User: A lysine on one of the target's helices sits among residues from both antibody chains. How do substitutions in and around this site fare? The target is a stress-response A/B barrel domain-containing protein from Pseudomonadota.

Target sequence: MIHHLVLWQVRDDVADKAATLAEFKQRLEALIPLIPEIRLLRVGINELEGPTASDIALISSFNSWDDLDAYQNHPAHQEVVAFVKGVASERRAVDWAD

Starting antibody Fv: VH: EVQLVESGGGLVQPGGSLRLSCAASGFSLSNDEMSWVRQAPGKGLEWVSVINQRDKAYYADSVKGRFTISRHNSKNTLYLQMNSLRAEDTAVYYCARQDWIKYVWGQGTTVTVSS VL: DIVMTQSPSFLSASVGDRVTITCRASQGIANAVAWYQQKPGKAPKLLIYAASILASGVPSRFSGSGSGTEFTLTISSLQPEDFATYYCQQDFSRTAKTFGQGTKLEIK

Computed backbone of the complex, before any changes:
């Protein structure tokens, strides 16, 4: 089982941060029916403010490293990446097997 | 301060081999997609190769089977092994970080393939 | 591979002019376009990413627009330091990050 965790910050200059985060979450969750390699995909919008807080998180899992690669290369995923590039200022990721 | 510094360019005969290096500082290569891009004299930019976070590599058709991209995470260094070199491989070779919104280019290293 | 086609290949303009460079993708790529400026003997410098987001330290006279298959780079008032070659690049594909053929912007 491969786990893929991602944290993002949204840009300070977006017009409506709450609406942006809602669309970000909706677009990520919409991948579930489109990408069969996804075993788990959950999106969380941060509710605890602080100097080290991120704005939005993805928690996902895949059966293999090849399945993670298939997910990341999938055209539907690339549409989400294009959206994210326009609204996010920071991205951090952790990937591991267990 | 994020930097990429290429090295290993030089003059080589057709059919020869050369290994380019790209030393990264200010970030870890292990978390990023990294590319090699080349520019022949007086010509435009040509994408050559990309390596993803899992070391899966993809190549332009013009170099496939002859070039190998790789990295050494503990040295924080990207490599391009170039075999069976041809005159048309003559170019400045740049390494580039093109991972998501993180865009960094090295200064380039020159490869000249001629008799 | 996704083919990026730039126009024009050459552009002659004067300081103070407004110039526009166009890039067309062979398939829909959402906003996954970057624009670069390159001067002779130098590495490319990022101007715009995600079709319209200005890179840090880039003057506001540069702007980008477009989505899908058609993209533009605009310089609103040309300065002496803007005479260079400009490239678009798509990064919609994670397996081939192809460039347009370039636009050389020359002083008139």
């Amino acid at each position: 089982m491969i786990h893929h965790l991602v944290l993002w910050q949204v840009r300070d200059d977006v017009a409506d941060k709450a609406a942006t985060l809602a669309e970000f979450k909706q677009r990520l969750e919409a991948l579930i029916p489109l990408i069969p390699e996804i075993r788990l995909l959950r999106v969380g919008i941060n509710e605890l403010e602080g100097p080290t807080a991120s704005d939005i998180a993805l928690i996902s899992s895949f059966n293999s490293w090849d399945d993670l690669d298939a997910y990341q290369n999938h055209p539907a995923h690339q549409e989400v990446v294009a959206f994210v590039k326009g609204v996010a200022s920071e991205r951090r990721a952790v990937d591991w097997a267990d | 301060e994020v930097q990429l510094v290429e090295s290993g360019g030089g003059l080589v005969q057709p059919g020869g081999s050369l290994r380019l290096s790209c030393a990264a500082s200010g970030f870890s290569l292990s978390n990023d997609e990294m590319s090699w891009v080349r520019q022949a004299p007086g010509k435009g930019l040509e994408w050559v190769s990309v390596i993803n976070q899992r070391d899966k590599a993809y190549y332009a058709d013009s170099v496939k089977g002859r070039f190998t991209i790789s990295r050494h995470n503990s040295k924080n260094t990207l490599y391009l092994q170039m075999n069976s070199l041809r005159a048309e491989d003559t170019a400045v070779y740049y390494c580039a970080r093109q991972d998501w919104i993180k865009y960094v280019w090295g200064q380039g290293t020159t490869v000249t393939v001629s008799s | 591979d996704i083919v990026m086609t730039q126009s024009p290949s050459f552009l002659s303009a004067s300081v103070g002019d407004r110039v526009t460079i166009t890039c067309r993708a062979s398939q829909g790529i959402a906003n996954a376009v970057a624009w670069y400026q390159q001067k002779p003997g130098k590495a490319p410098k990022l101007l715009i990413y995600a079709a319209s987001i200005l890179a840090s330290g880039v003057p506001s006279r540069f702007s980008g627009s477009g989505s899908g298959t058609e993209f533009t780079l605009t310089i609103s008032s040309l300065q002496p330091e803007d005479f260079a070659t400009y490239y678009c690049q798509q990064d919609f594909s994670r397996t081939a990050k192809t460039f347009g053929q370039g636009t050389k912007l020359e002083i008139k």

Model: All structures and outcomes here are computed, not measured. That lysine is K85. Antibody residues are marked HC (heavy chain) or LC (light chain) and numbered sequentially along each chain; unmarked residues are the target's.

User: LC A30, in CDR-L1, grazes E79 and A82. What does A to R at position 30 do?

Model: Predicted affinity is much lower. No reliable pose emerges, so the cause is uncertain, though arginine may be too long to fit beside this helix.

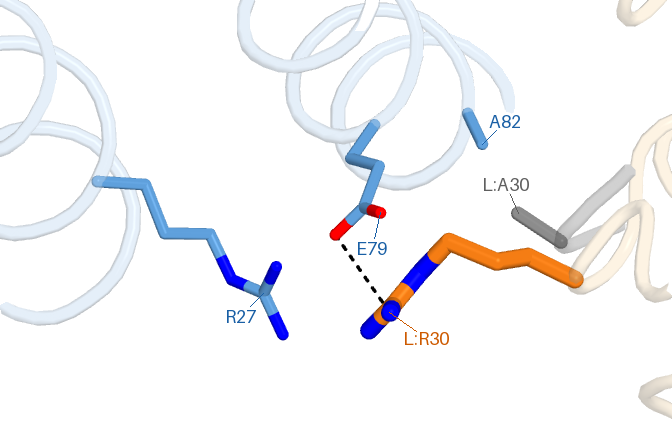
LC A to R at position 30 near target R27, E79 and A82, with the old side chain gray, the new orange and the target blue. These views use one predicted model apiece and draw its polar contacts as dashes; the text goes by what most predictions agree on, which may be fewer bonds.

User: And A to Y at the same LC position?

Model: It is predicted to impair binding. Tyrosine hydrogen-bonds to R27 and rests against A82 and F83, but its bulk may cost more than those contacts return.

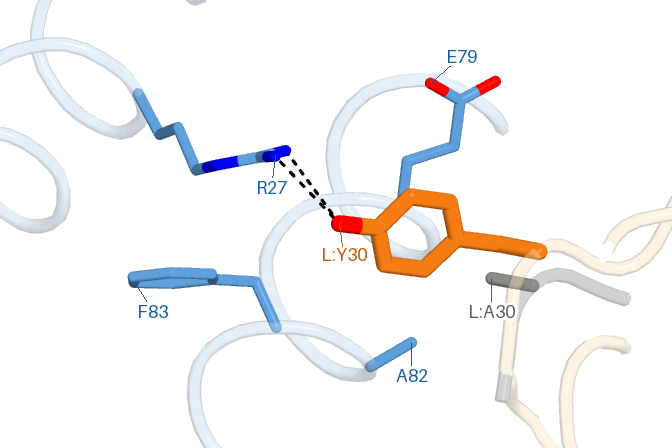
LC A to Y at position 30, with target R27, E79, A82 and F83.

User: In CDR-H2, HC Q53 brushes Q72 and HC Y58 brushes N73. What about Q to S at position 53 with Y to H at position 58?

Model: The pair is predicted to be harmless but no help, so it is not kept. Neither new residue holds a target contact. HC K56 gains a salt bridge to D66 while LC R94 loses its hydrogen bond to Q72, perhaps an even trade.

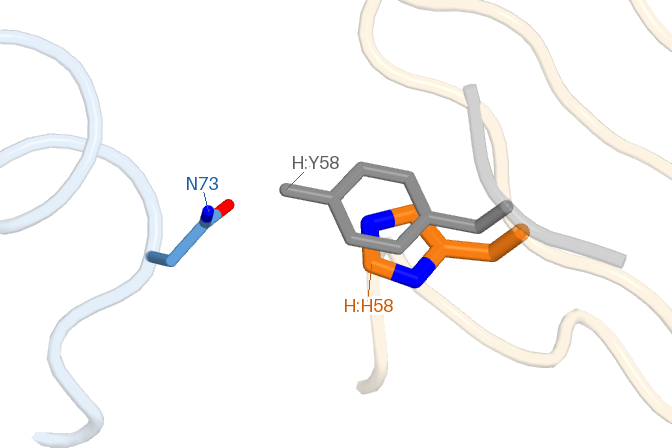
HC Y to H at position 58, with target N73.

User: Framework residue LC Y49 lightly touches K85. How does Y to E at position 49 fare?

Model: Predicted affinity is lower. Despite its opposite charge, glutamate forms no lasting contact with K85, and HC I101 loses its packing there. The ring may help shape the lysine's surroundings.

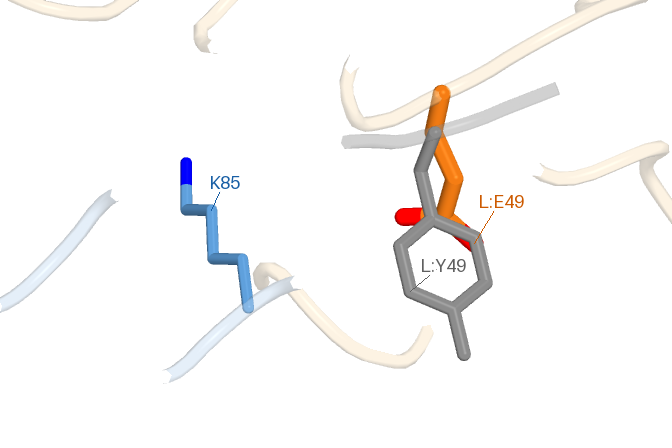
LC Y to E at position 49, with target K85.

User: HC W100, in CDR-H3, lies against W8, V84, K85 and the stretch from A88 to R91. What about W to F at position 100?

Model: This is predicted to improve binding, and the candidate becomes the current lead. Phenylalanine keeps V84, K85, A88 and R91. It touches less, but the smaller ring probably seats more comfortably.

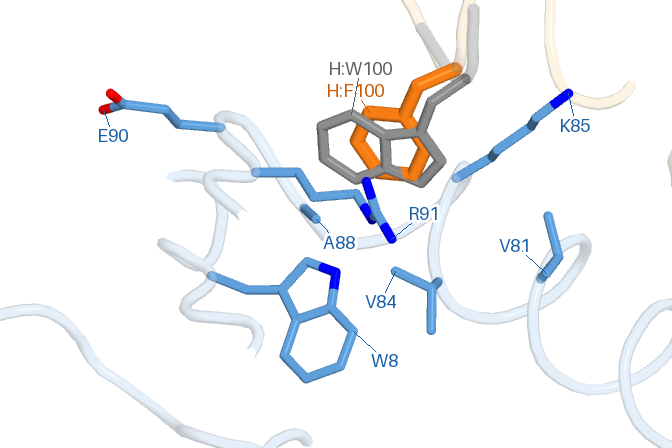
HC W to F at position 100, with target W8, V84, K85, A88 and R91.

User: The next candidate pairs HC F to L at position 100 with LC R to S at position 94, where the CDR-L3 arginine lies along Q72 and Q78.

Model: Together they are predicted to be harmful. Leucine gives up A88, and serine trades the glutamine packing for a hydrogen bond to N73. HC R54 picks up L68. Either shorter side chain could be responsible.

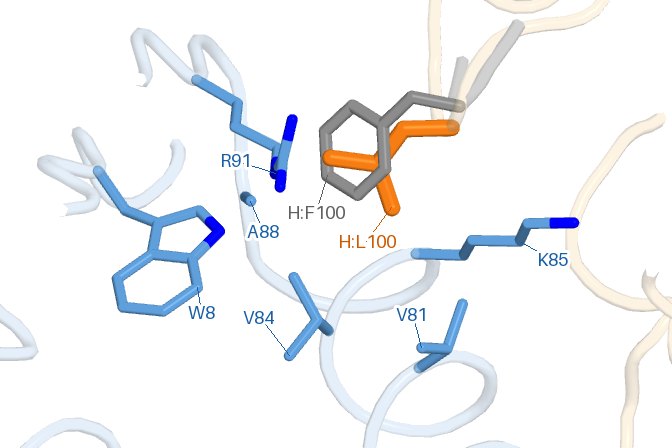
HC F to L at position 100, with target V84, K85, A88 and R91.

User: HC N31 in CDR-H1 and HC D99 in CDR-H3 make no stable target contact. What about N to R at position 31 with D to E at position 99?

Model: Predicted affinity is higher, and both join the current lead. Neither new residue settles on the target, while HC F100 shifts from V84 to E90. The contacts do not explain the gain or show which substitution supplies it.

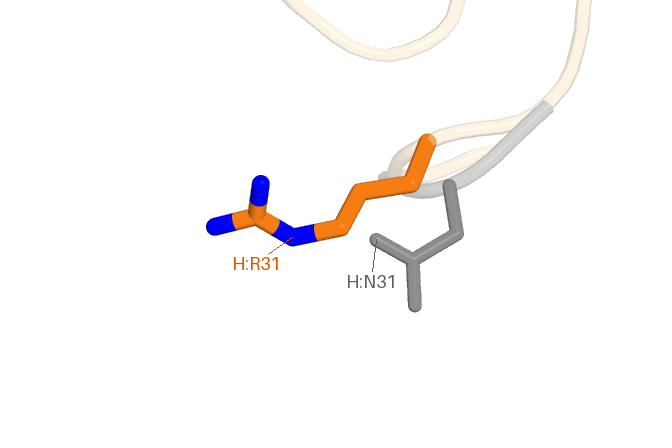
Close-up of HC N to R at position 31, with no target residue near enough to draw.

User: HC Y58 still skims N73. What does Y to F at position 58 do?

Model: Predicted affinity is essentially unchanged, and tyrosine stays. The faint contact disappears, suggesting that the hydroxyl contributes little.

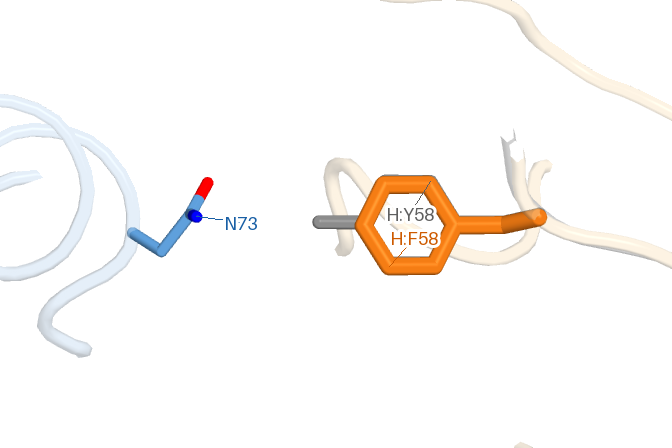
HC Y to F at position 58, with target N73.

User: LC D91, in CDR-L3, forms a salt bridge with K85. And D to A at position 91?

Model: That is predicted to impair binding severely, and the complex has no dependable pose. Alanine cannot balance the lysine's charge, so this bridge is probably an anchor.

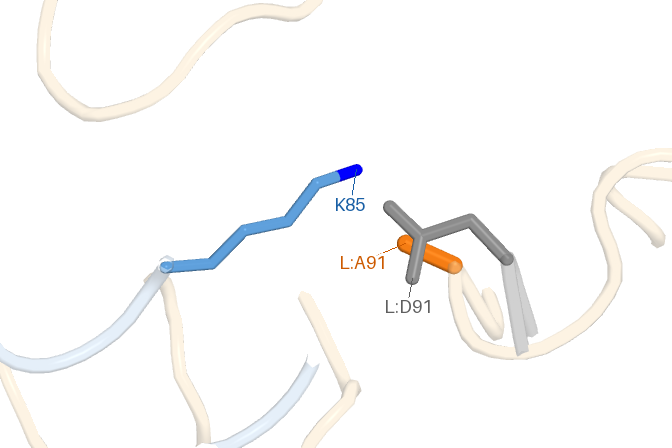
LC D to A at position 91, with target K85.

User: In the current lead, LC A30 just reaches A82. How about A to D at position 30?

Model: Predicted affinity falls. Aspartate presses against A82, and LC F92 loses its backbone hydrogen bond to Q78. With arginine and tyrosine also trailing alanine, limited room is a plausible common cause.

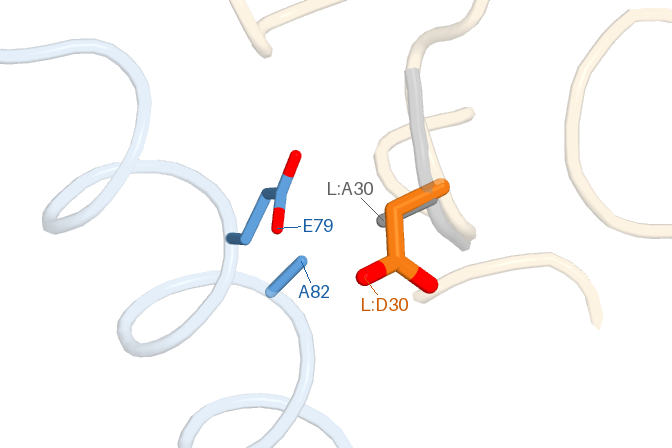
LC A to D at position 30, with target E79 and A82.

User: HC F100 now contacts K85, A88, E90 and R91. What does F to L at position 100 do alone?

Model: It is predicted to be very harmful. Leucine again misses A88. Packing also lapses between HC R54 and D69, HC I101 and K85, and LC I53 and R11, despite a new hydrogen bond from HC Y58 to N73. A flat ring may steady the wider interface.

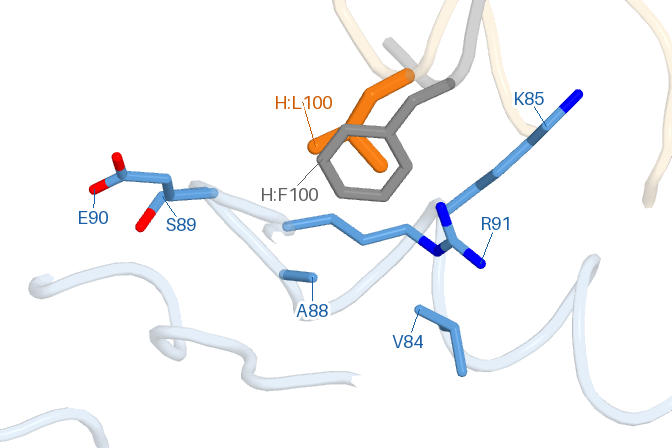
HC F to L at position 100, with target K85, A88, E90 and R91.

User: And HC F to W at position 100, restoring the starting residue?

Model: Predicted affinity is lower than the current lead's. Tryptophan regains W8 and V84 but loses E90, and the LC F92 backbone bond to Q78 goes. The spot appears to suit a modest aromatic ring.

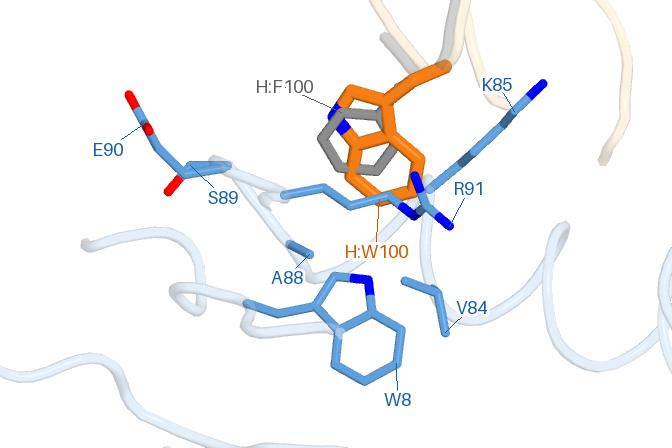
HC F to W at position 100, with target W8, V84, K85, A88 and R91.

User: In CDR-L2, LC A50 sits against K85 and LC I53 against R11. What about A to Q at position 50 with I to Q at position 53?

Model: The combination is predicted to impair binding. LC Q50 hydrogen-bonds to the A82 backbone and touches K85 and G86, while LC Q53 bonds to R11 and LC R94 to N73. These bonds may not repay the cost of stripping water from polar groups, though the two substitutions cannot be judged separately.

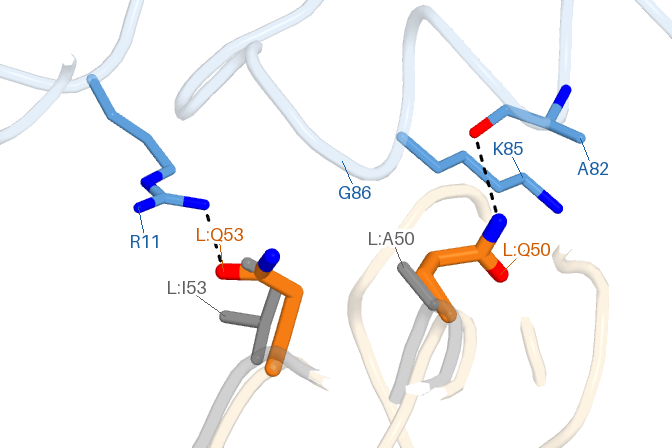
LC A to Q at position 50 and I to Q at position 53, with target R11, A82, K85 and G86.

User: HC I101, in CDR-H3, nestles against K85 and S89. How does I to Y at position 101 fare?

Model: Predicted affinity drops sharply. Tyrosine hydrogen-bonds to the S89 backbone and lies on S89 and E90, but leaves K85. HC F100 loses A88 and E90, so the new ring probably crowds its neighbor.

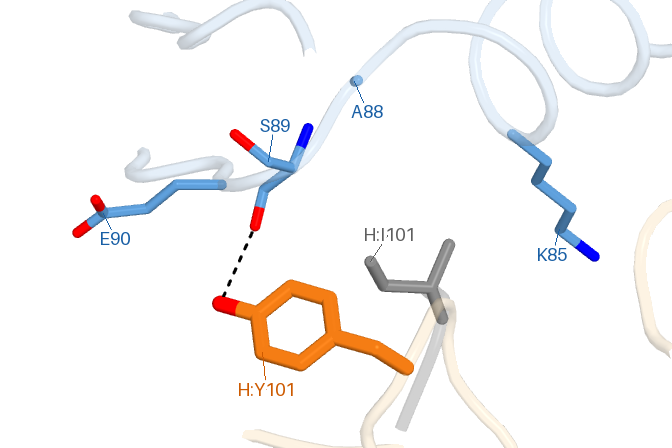
HC I to Y at position 101, with target K85, A88, S89 and E90.

User: HC N52, in CDR-H2, has no consistent target contact. What about N to I at position 52?

Model: It is predicted to be helpful and enters the current lead. Isoleucine only grazes N73, but HC Q53 gains a hydrogen bond to Q72, HC R54 a salt bridge to D66, and LC R94 a hydrogen bond to N73. The LC F92 backbone bond to Q78 is lost. Isoleucine may act indirectly, by positioning its loop.

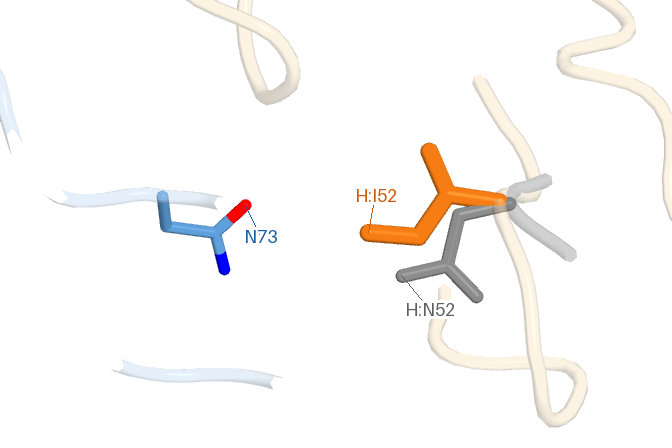
HC N to I at position 52, with target N73.

User: LC F92, in CDR-L3, covers Q78 and E79. And F to Q at position 92?

Model: Binding is predicted to be greatly impaired. Glutamine makes only glancing contact with P75, Q78, E79 and A82, probably because it lacks a broad nonpolar face to lay on the helix.

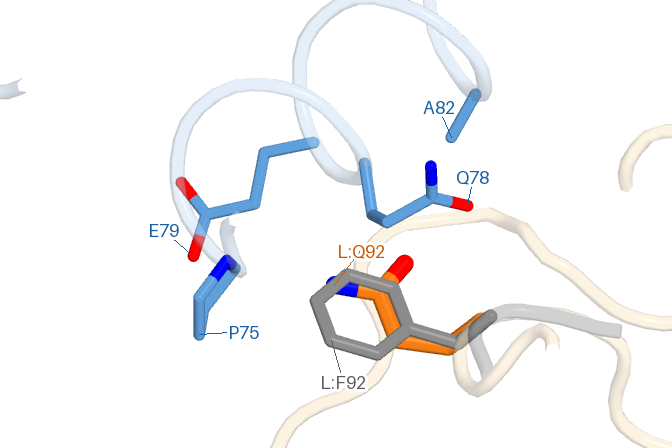
LC F to Q at position 92, with target P75, Q78, E79 and A82.

User: Which design is best overall, and what does this target want?

Model: The best carries HC R31, I52, E99 and F100, with the LC unchanged. Its predicted affinity is far higher than the starting design's, and its interface is confidently modelled, now including a salt bridge from HC R31 to D95.

Final sequence: VH: EVQLVESGGGLVQPGGSLRLSCAASGFSLSRDEMSWVRQAPGKGLEWVSVIIQRDKAYYADSVKGRFTISRHNSKNTLYLQMNSLRAEDTAVYYCARQEFIKYVWGQGTTVTVSS VL: DIVMTQSPSFLSASVGDRVTITCRASQGIANAVAWYQQKPGKAPKLLIYAASILASGVPSRFSGSGSGTEFTLTISSLQPEDFATYYCQQDFSRTAKTFGQGTKLEIK

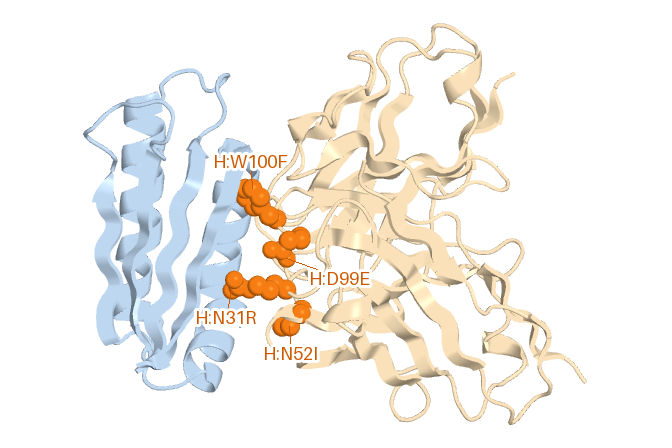
The final complex, with the target pale blue, the antibody pale orange and the substituted side chains as orange spheres.

The predictions favor an acid at LC 91 to pair with K85, with compact nonpolar residues at HC 101 and LC 50 alongside. They favor phenylalanine at HC 100 against A88 through R91, and at LC 92 over Q78 and E79. The acidic D66 and D69 are met by basic HC R54 and K56, apparently helped by isoleucine at HC 52, while HC 58 tolerates change.

They disfavor enlarging LC A30 or HC I101, leucine or tryptophan at HC 100, glutamate at LC 49, and trading nonpolar packing for glutamine. An extra hydrogen bond alone is a poor guide to predicted affinity here.